The site considered here, on a bacterial epimerase, posed two chemical problems at once. A helical patch rich in leucine, isoleucine and valine offered nonpolar surface with little to direct a partner. Beside it, loops rich in serine and glycine presented backbone groups, hydroxyls and scattered charges, which generally need well-placed partners to repay the loss of bound water. A 73-residue minibinder had to accommodate both.

Target sequence: MNLLIFGATGDTGRELVKQGLEQGHTVTGFSRHADELTQDYPAVQTVQGDVTDMTAVAKAVQGQDAVLSALGSSSLKRNPALVKGVENIVAAMEQHNVRRLVYQSSLGVGDSRDQVNFLVRYIIIPLVLRPAIQDHAEKEQIIQRSKLDWVIVRPAGLNDDAKTGEYKAGENIEFGARIARADVADFMLKQVSDDTYLKKTPGISY

Starting binder: SEEELMKKFLAFLPRLKKAVDKKFAGPGATQLDATKFVLDQMAAFFKSHGVDATFFLEDAMNGALDSDDDDYN

Predicted structure:
Amino acid sequence: MNLLIFGATGDTGRELVKQGLEQGHTVTGFSRHADELTQDYPAVQTVQGDVTDMTAVAKAVQGQDAVLSALGSSSLKRNPALVKGVENIVAAMEQHNVRRLVYQSSLGVGDSRDQVNFLVRYIIIPLVLRPAIQDHAEKEQIIQRSKLDWVIVRPAGLNDDAKTGEYKAGENIEFGARIARADVADFMLKQVSDDTYLKKTPGISY
Amino acid sequence: SEEELMKKFLAFLPRLKKAVDKKFAGPGATQLDATKFVLDQMAAFFKSHGVDATFFLEDAMNGALDSDDDDYN
């Protein structure tokens, strides 16, 4: 399949590129630094651009079979550019009839607030993560109001452990505290053609 | 004394919030660094009251939710 990955130079984005290529997909990575990817992944196609540039986003979306987004920020502050980026991605996909969107969000967003552990729910989110949770909530609403065939993936706390292929996924289940970025990418790539979670918000963890 | 410790901890949390806001006000501050700071301060709080919470806190937060400055979650 022809896959377009936003946030392709981030840690989860790089796993999406690596694993997408290994599965035989034609992979295009989009980021402000996308040309860096070819050093590690010679077969990747790249678009160096900014998600706030609707013209660049629309051009990248044309002809793709599915779009995956690992867009995020490590900042403690709200990031309206990423929200605008998601608006542009959804608009471009609708304009060009590219229907499948697999979007990386986070556990703790929206109706998953009660599915994180006590420490995260009552200490870490209020003290550290509330701006990021608010940004993800806005991005989820934009996606959920769209006509796209979307899947919103809500991972637990990310780490850089090796891919296991063994994790739990679903709605209304109990989640552990962790998931490797490699396993988030494994799950997201499955959602490209699997309708199990179509228009759903599955969490994933170990 | 568990009840007394909990009261002291609840009184500590507003001070911890202020410390986080002050220490991580700058443009280069990250969620990962702020999370580590919170966990370290909680561990120090409990240690100063005779409780070793280090393993509990590390186990609960052995992963970053969002640590990438390059347009990644």
């Amino acid at each position: 399949m022809n896959l377009l990955i936003f946030g392709a130079t981030g840690d989860t984005g790089r796993e999406l590129v690596k694993q997408g290529l290994e599965q035989g997909h034609t992979v295009t990575g989009f980021s402000r630094h996308a040309d860096e990817l070819t050093q590690d992944y010679p077969a990747v196609q790249t678009v160096q651009g900014d998600v706030t540039d609707m013209t660049a986003v629309a051009k990248a979306v044309q002809g793709q079979d599915a779009v995956l987004s690992a867009l995020g920020s490590s900042s403690l502050k709200r990031n309206p550019a990423l929200v605008k980026g998601v608006e542009n991605i959804v608009a471009a996909m609708e304009q060009h009839n590219v229907r499948r969107l697999v979007y990386q969000s986070s556990l703790g967003v929206g109706d998953s607030r009660d599915q994180v552990n006590f420490l995260v729910r009552y200490i870490i989110i209020p003290l550290v993560l509330r701006p990021a949770i608010q940004d993800h909530a806005e991005k989820e609403q934009i996606i959920q109001r769209s006509k796209l065939d979307w899947v919103i993936v809500r991972p637990a706390g990310l780490n850089d452990d090796a891919k296991t292929g063994e994790y739990k996924a679903g709605e209304n289940i109990e989640f552990g505290a962790r998931i490797a970025r490699a396993d988030v990418a494994d799950f997201m790539l499955k959602q490209v053609s699997d309708d199990t979670y179509l228009k759903k918000t599955p969490g994933i963890s170990y | 004394s568990e009840e007394e410790l909990m009261k002291k901890f609840l009184a500590f949390l507003p001070r911890l919030k202020k410390a986080v806001d002050k220490k991580f006000a700058g443009p280069g501050a990250t969620q990962l660094d702020a999370t580590k700071f919170v966990l370290d301060q909680m561990a120090a709080f409990f240690k100063s009251h005779g409780v070793d919470a280090t393993f509990f806190l590390e186990d609960a937060m052995n992963g970053a939710l969002d640590s990438d400055d390059d347009d990644y979650n």

The starting design laid two helices against the nonpolar patch and extended a long, acidic tail toward the polar loops. A script chose the mutations, all in the binder, and each variant was built on and compared with the best design so far, the incumbent. All structures and changes in binding were computed, and none was confirmed by measurement.

## Variant 1: Leu13Trp

For binding to the target, Leu13Trp was predicted to be harmful. Leucine, in the first helix, had rested against the target's Ile123, whereas tryptophan lay against Leu127, and binder Thr30 and Leu65 lost contacts elsewhere. The indole may have been too bulky for the leucine's place. The starting design remained the incumbent.

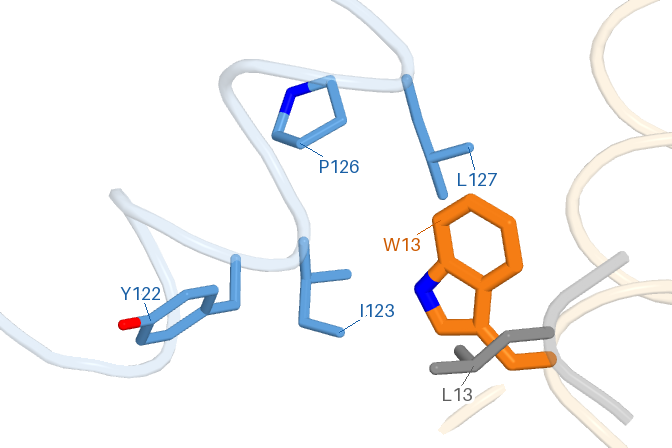
Leu13Trp beside target Ile123 and Leu127, with the old side chain gray, the new one orange and target residues blue. These views use one predicted model apiece and draw its polar contacts as dashes; the text goes by what most predictions agree on, which may be fewer bonds.

## Variant 2: Lys17Phe and Asp70Gly

Here Lys17Phe with Asp70Gly sharply lowered predicted binding. Phenylalanine met the target's Leu127 as lysine had, and glycine only grazed the target's Arg32, where aspartate had held no steady contact. These small differences did not explain the loss, and the pair was discarded.

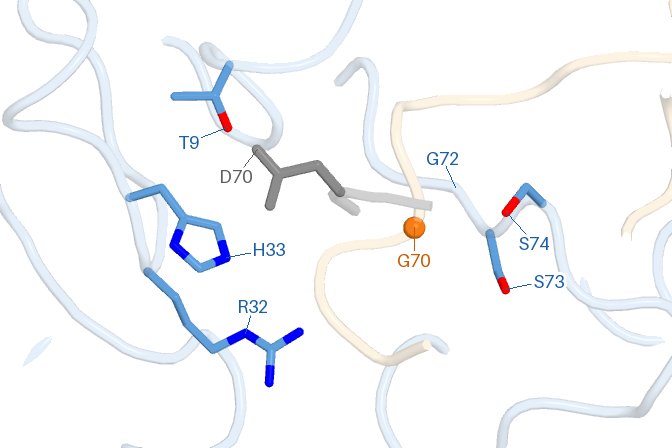
Asp70Gly near target Thr9, Arg32 and Ser73.

## Variant 3: Ser67Asp and Asn73Gln

Computed binding strength for the Ser67Asp, Asn73Gln variant seemed level with the incumbent's. Asp67 formed a backbone hydrogen bond with the target's Ser73 but approached the like-charged Asp11, and the two effects may have cancelled. The binder's terminal residue stayed peripheral. Neither mutation was kept.

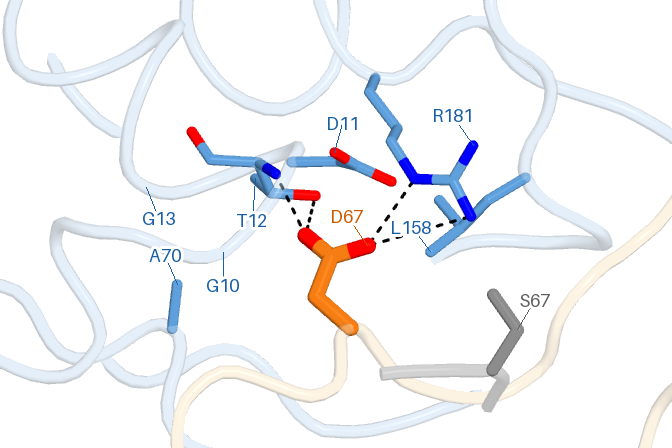
Ser67Asp near target Asp11, Thr12 and Arg181.

## Variant 4: Leu65Met

Leu65Met rendered the binder neither more nor less potent in the prediction. Methionine gave up leucine's packing against the target's Leu129 and only brushed Gly157. Its neighbours perhaps compensated, as Asp66 reached the target's Leu158 and Ser67 hydrogen-bonded to Arg181 through backbone. The incumbent stood.

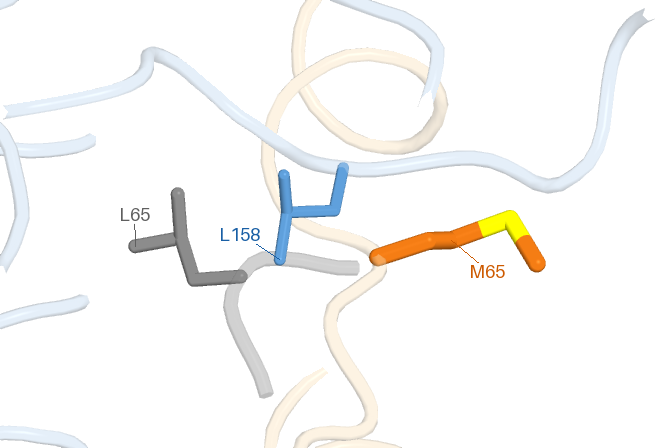
Leu65Met near target Leu158.

## Variant 5: Met61Phe and Leu65Met

Met61Phe with Leu65Met was a predicted gain for binding. Position 61 had no steady target contact before or after, and Met65 only skimmed the target's Leu129. Further along the tail, Tyr72 and Asn73 gained hydrogen bonds to the target's Asn79 and Ser74, respectively. Since Leu65Met alone had been neutral, Phe61 appeared necessary, alone or with Met65, possibly by changing how the tail lay. This variant became the incumbent.

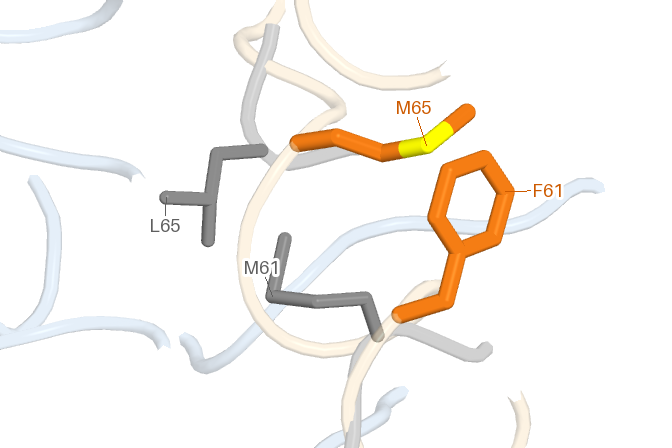
Met61Phe and Leu65Met, with no target residue close enough to be drawn.

## Variant 6: Gln31Ser and Met65Trp

Gln31Ser with Met65Trp was inconsequential for predicted binding. In the second helix, serine kept the backbone bond to the target's Ser74 but lost glutamine's hydrogen bonds to the Ser73 and Ser75 backbone. Tryptophan hydrogen-bonded to the target's Ser106 and Leu107 and settled among Val116, Val120 and Leu129. A loss at one site may have offset a gain at the other, and neither mutation was retained.

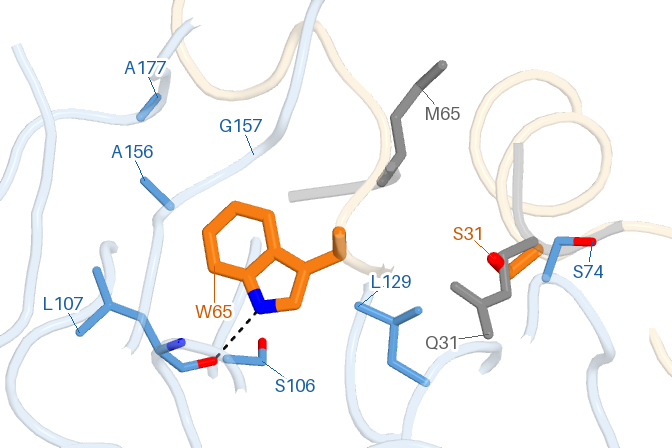
Gln31Ser and Met65Trp near target Ser74, Ser106, Leu107 and Leu129.

## Variant 7: Asp66Gln

Here Asp66Gln kept modelled binding steady. The incumbent's aspartate formed a salt bridge with the target's Arg181, which the neutral amide only grazed. The bridge seemed to contribute little, as is common when pairing charges must shed water. Asp66 stayed.

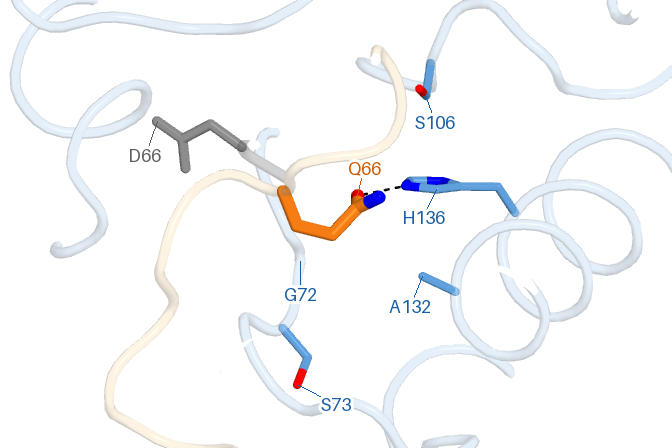
Asp66Gln near target Ser73, Ser106 and His136.

## Variant 8: Lys17Asn and Asp70Glu

Predicted binding for the Lys17Asn, Asp70Glu variant fell below the incumbent's. Asparagine still met the target's Leu127, glutamate made only glancing contacts around Gly10, and binder Asn73 lost its hydrogen bond to target Ser74. Lysine's long, flexible chain might suit the edge of the nonpolar patch, but both of its replacements had come with a change at position 70. The pair was dropped.

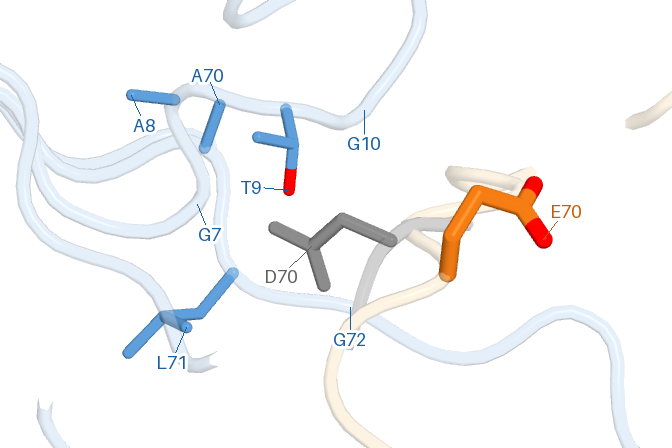
Asp70Glu near target Thr9, Gly10 and Leu71.

## Variant 9: Phe24Val and Asn62His

Phe24Val with Asn62His rendered the binder less potent in the model. Valine still touched the target's Leu76, though it offered less nonpolar surface than phenylalanine. Histidine lost asparagine's packing against the target's Arg178 and lay loosely by Gly157 and Leu158. Either change could have been responsible, and both were rejected.

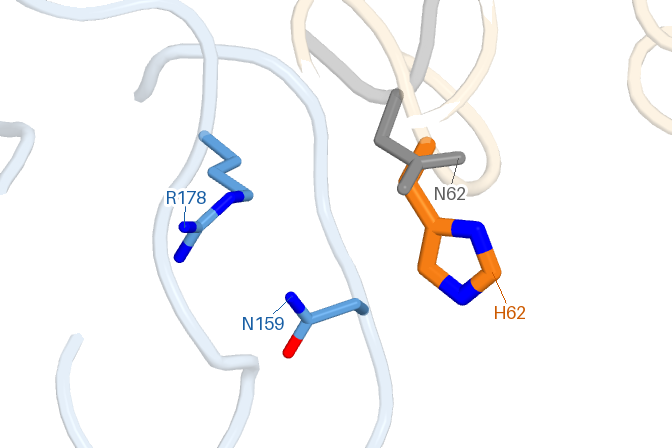
Asn62His near target Asn159 and Arg178.

## Variant 10: Ala53Val

Ala53Val was predicted to be binding-neutral. Neither side chain at this loop position made steady contact with the target, so the added methyl groups presumably had nothing there to bury. Alanine was retained.

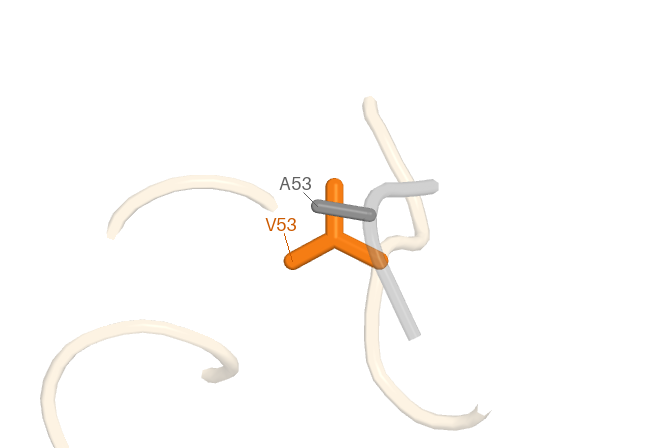
Ala53Val, with no target residue close enough to be drawn.

## Variant 11: Ala29Gly and Ala34Asp

Ala29Gly with Ala34Asp was severely harmful to predicted binding. The complex could no longer be modelled with confidence, so the new contacts were unknown. Ala34 had fitted against the target's Leu76 and Val128, where a carboxylate would probably be buried without a partner. Glycine might also have loosened the loop before the second helix. The effects were not separated, and the incumbent stood.

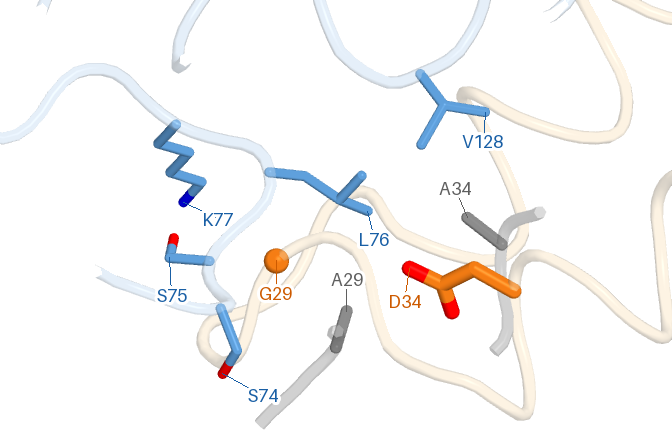
Ala29Gly and Ala34Asp, laid onto the earlier pose, near target Ser74, Leu76 and Val128.

## Variant 12: Gln31Asn and Asp70Glu

Here Gln31Asn with Asp70Glu left computed binding steady. The shorter amide hydrogen-bonded to the target's Ser74 backbone instead of Ser73 and Ser75, and still packed against Leu129. Glutamate now bonded to the target's Arg32 backbone and touched Leu71. Its tolerance here cast suspicion on Lys17Asn in variant 8, without isolating it. Neither mutation was adopted.

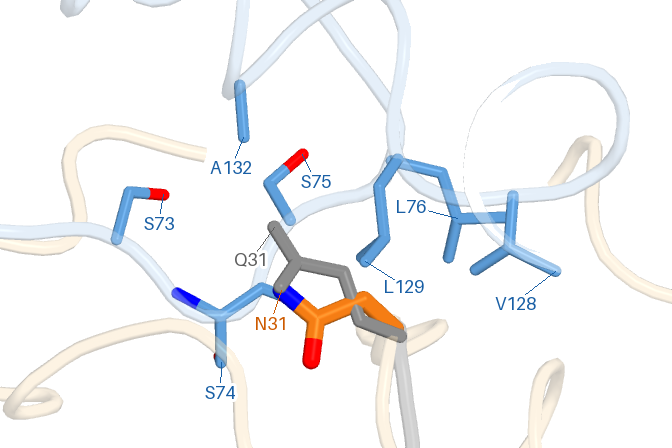
Gln31Asn near target Ser73, Ser74, Ser75 and Leu129.

## Variant 13: Gly63Thr

Binding strength for the Gly63Thr variant was predicted to be lower than the incumbent's. Glycine had passed lightly over the target's Gly157, Ala177 and Arg178. Threonine packed against Val120 and Ala177, but binder Val38 lost contact with target Ile124. A branched side chain may have restricted a bend that glycine allowed, outweighing the added packing. Glycine stayed.

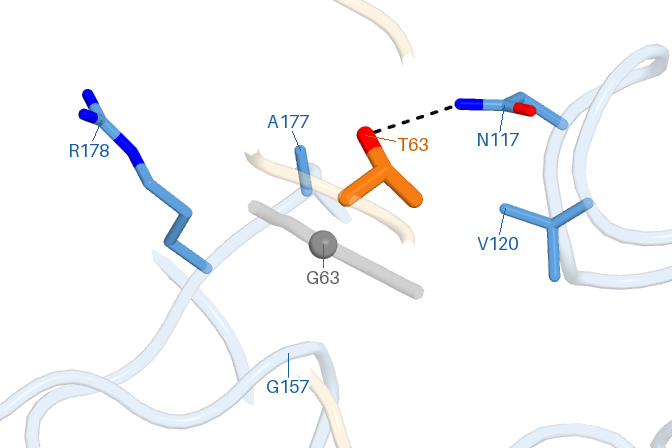
Gly63Thr near target Val120, Ala177 and Arg178.

## Variant 14: Phe9Tyr and Asp68Asn

Phe9Tyr with Asp68Asn rendered the binder far less potent in the prediction. Tyrosine largely withdrew from the target's Ile123, perhaps because its hydroxyl suited that nonpolar contact poorly. Asparagine lost the salt bridge that Asp68 made with the target's Arg181 and lay against Ser73 and Ser74. Binder Tyr72 also lost hydrogen bonds to target Val51 and Asn79. The loss could not be assigned to either mutation, and both were discarded.

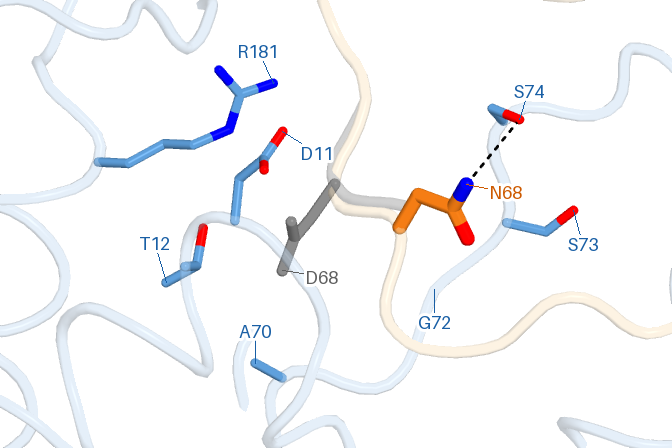
Asp68Asn near target Ser73, Ser74 and Arg181.

## Variant 15: Asp66Phe

Asp66Phe was binding-neutral in the model. The salt bridge with the target's Arg181 disappeared again, and the ring only brushed Leu158. With an amide and an aromatic ring both tolerated, this incumbent seemed largely indifferent to the chemistry at position 66. It went forward unchanged.

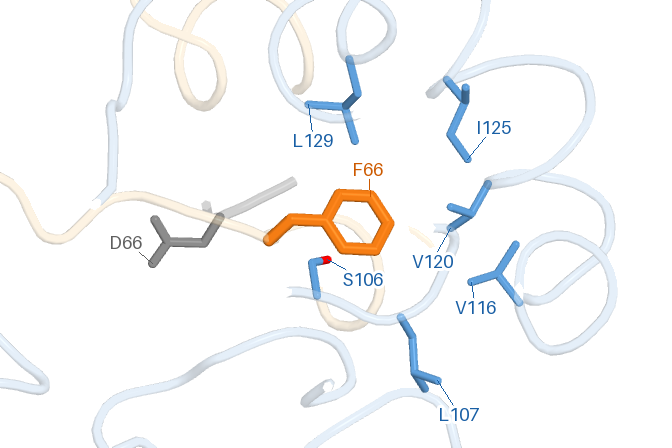
Asp66Phe near target Ser106, Leu107 and Leu129.

## Variant 16: Phe56Asn

For binding to the target, Phe56Asn was predicted to be beneficial. Neither residue held a steady target contact, but the binder's pose shifted. Glu58 gained a salt bridge with the target's Arg178, and Asp59 a backbone hydrogen bond with Asn117, while Val38, Asp71 and Tyr72 each gave up a contact. The small, turn-compatible asparagine may have freed the loop to approach differently. This variant became the incumbent.

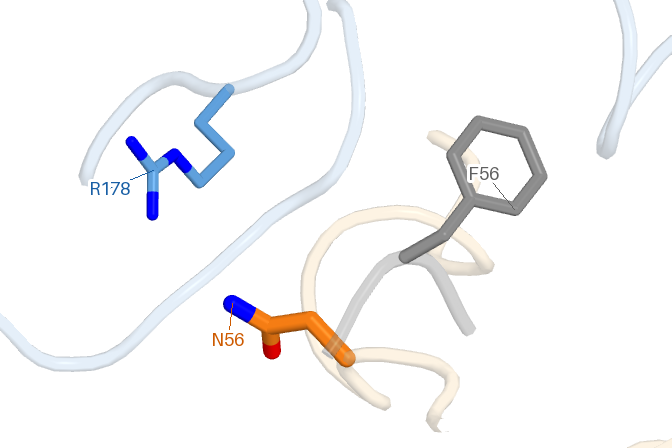
Phe56Asn with target Arg178.

## Variant 17: Asp71Leu and Tyr72Glu

Here Asp71Leu with Tyr72Glu kept predicted binding steady. Tyrosine had packed against the target's Val51, Ala81 and Leu82. Glutamate left that surface, and Leu71 took it over, keeping the backbone bond to target Arg32 but losing aspartate's hydrogen bond to Ser73. Either position could apparently supply the nonpolar group. The pair was not kept.

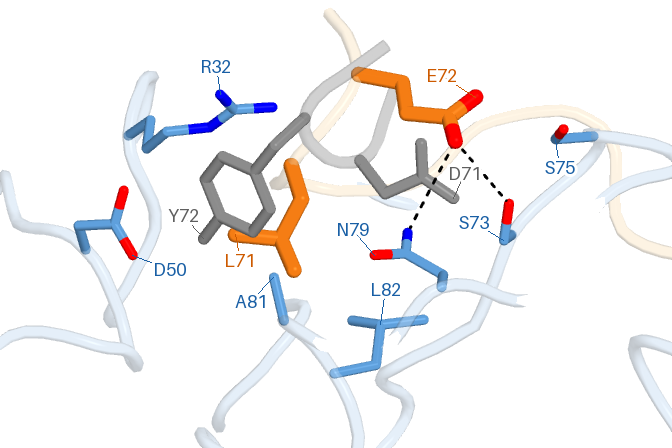
Asp71Leu and Tyr72Glu near target Arg32, Ser73, Ala81 and Leu82.

## The resulting design

The best design was variant 16, carrying Phe56Asn, Met61Phe and Leu65Met. It was predicted to bind far better than the starting design, with a confidently modelled interface.

Final binder: SEEELMKKFLAFLPRLKKAVDKKFAGPGATQLDATKFVLDQMAAFFKSHGVDATFNLEDAFNGAMDSDDDDYN

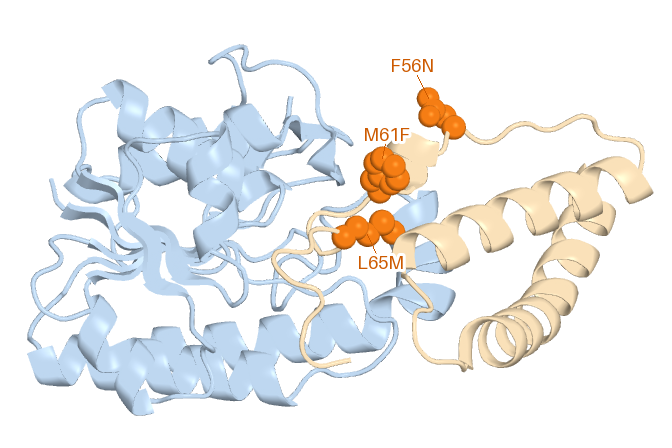
The final complex, with the target pale blue, the binder pale orange and the side chains that differ from the start as orange spheres.

The predictions favored a closely fitted nonpolar face on the binder's helices: Phe9, Leu13 and Met42 against the target's Ile123, Leu16, Lys17 and Val38 against Leu127, and Phe24 and a small, uncharged Ala34 against Leu76. Gln31 engaged the target's serine loop, although smaller polar residues were tolerated there in paired mutations.

In the tail, the predictions favored residues that seemed to shape the loop, namely Asn56, and Phe61 together with Met65. In the final pose, Glu58 paired with the target's Arg178, Asn62 and Gly63 hydrogen-bonded to Ser106, and Tyr72 covered Val51, Ala81 and Leu82, a role that leucine at 71 could also fill. Asp66 bridged to the target's Arg181, but had been replaceable in the earlier pose.

The predictions argued most directly against tryptophan at binder position 13 and threonine at 63. From paired mutations only, they also cautioned against a charge at 34, a hydroxyl at 9, a smaller residue at 24, and replacing Lys17, Asn62 or Asp68. Added contacts alone did not ensure a predicted gain, and both improvements involved positions that had no steady contact with the target when mutated.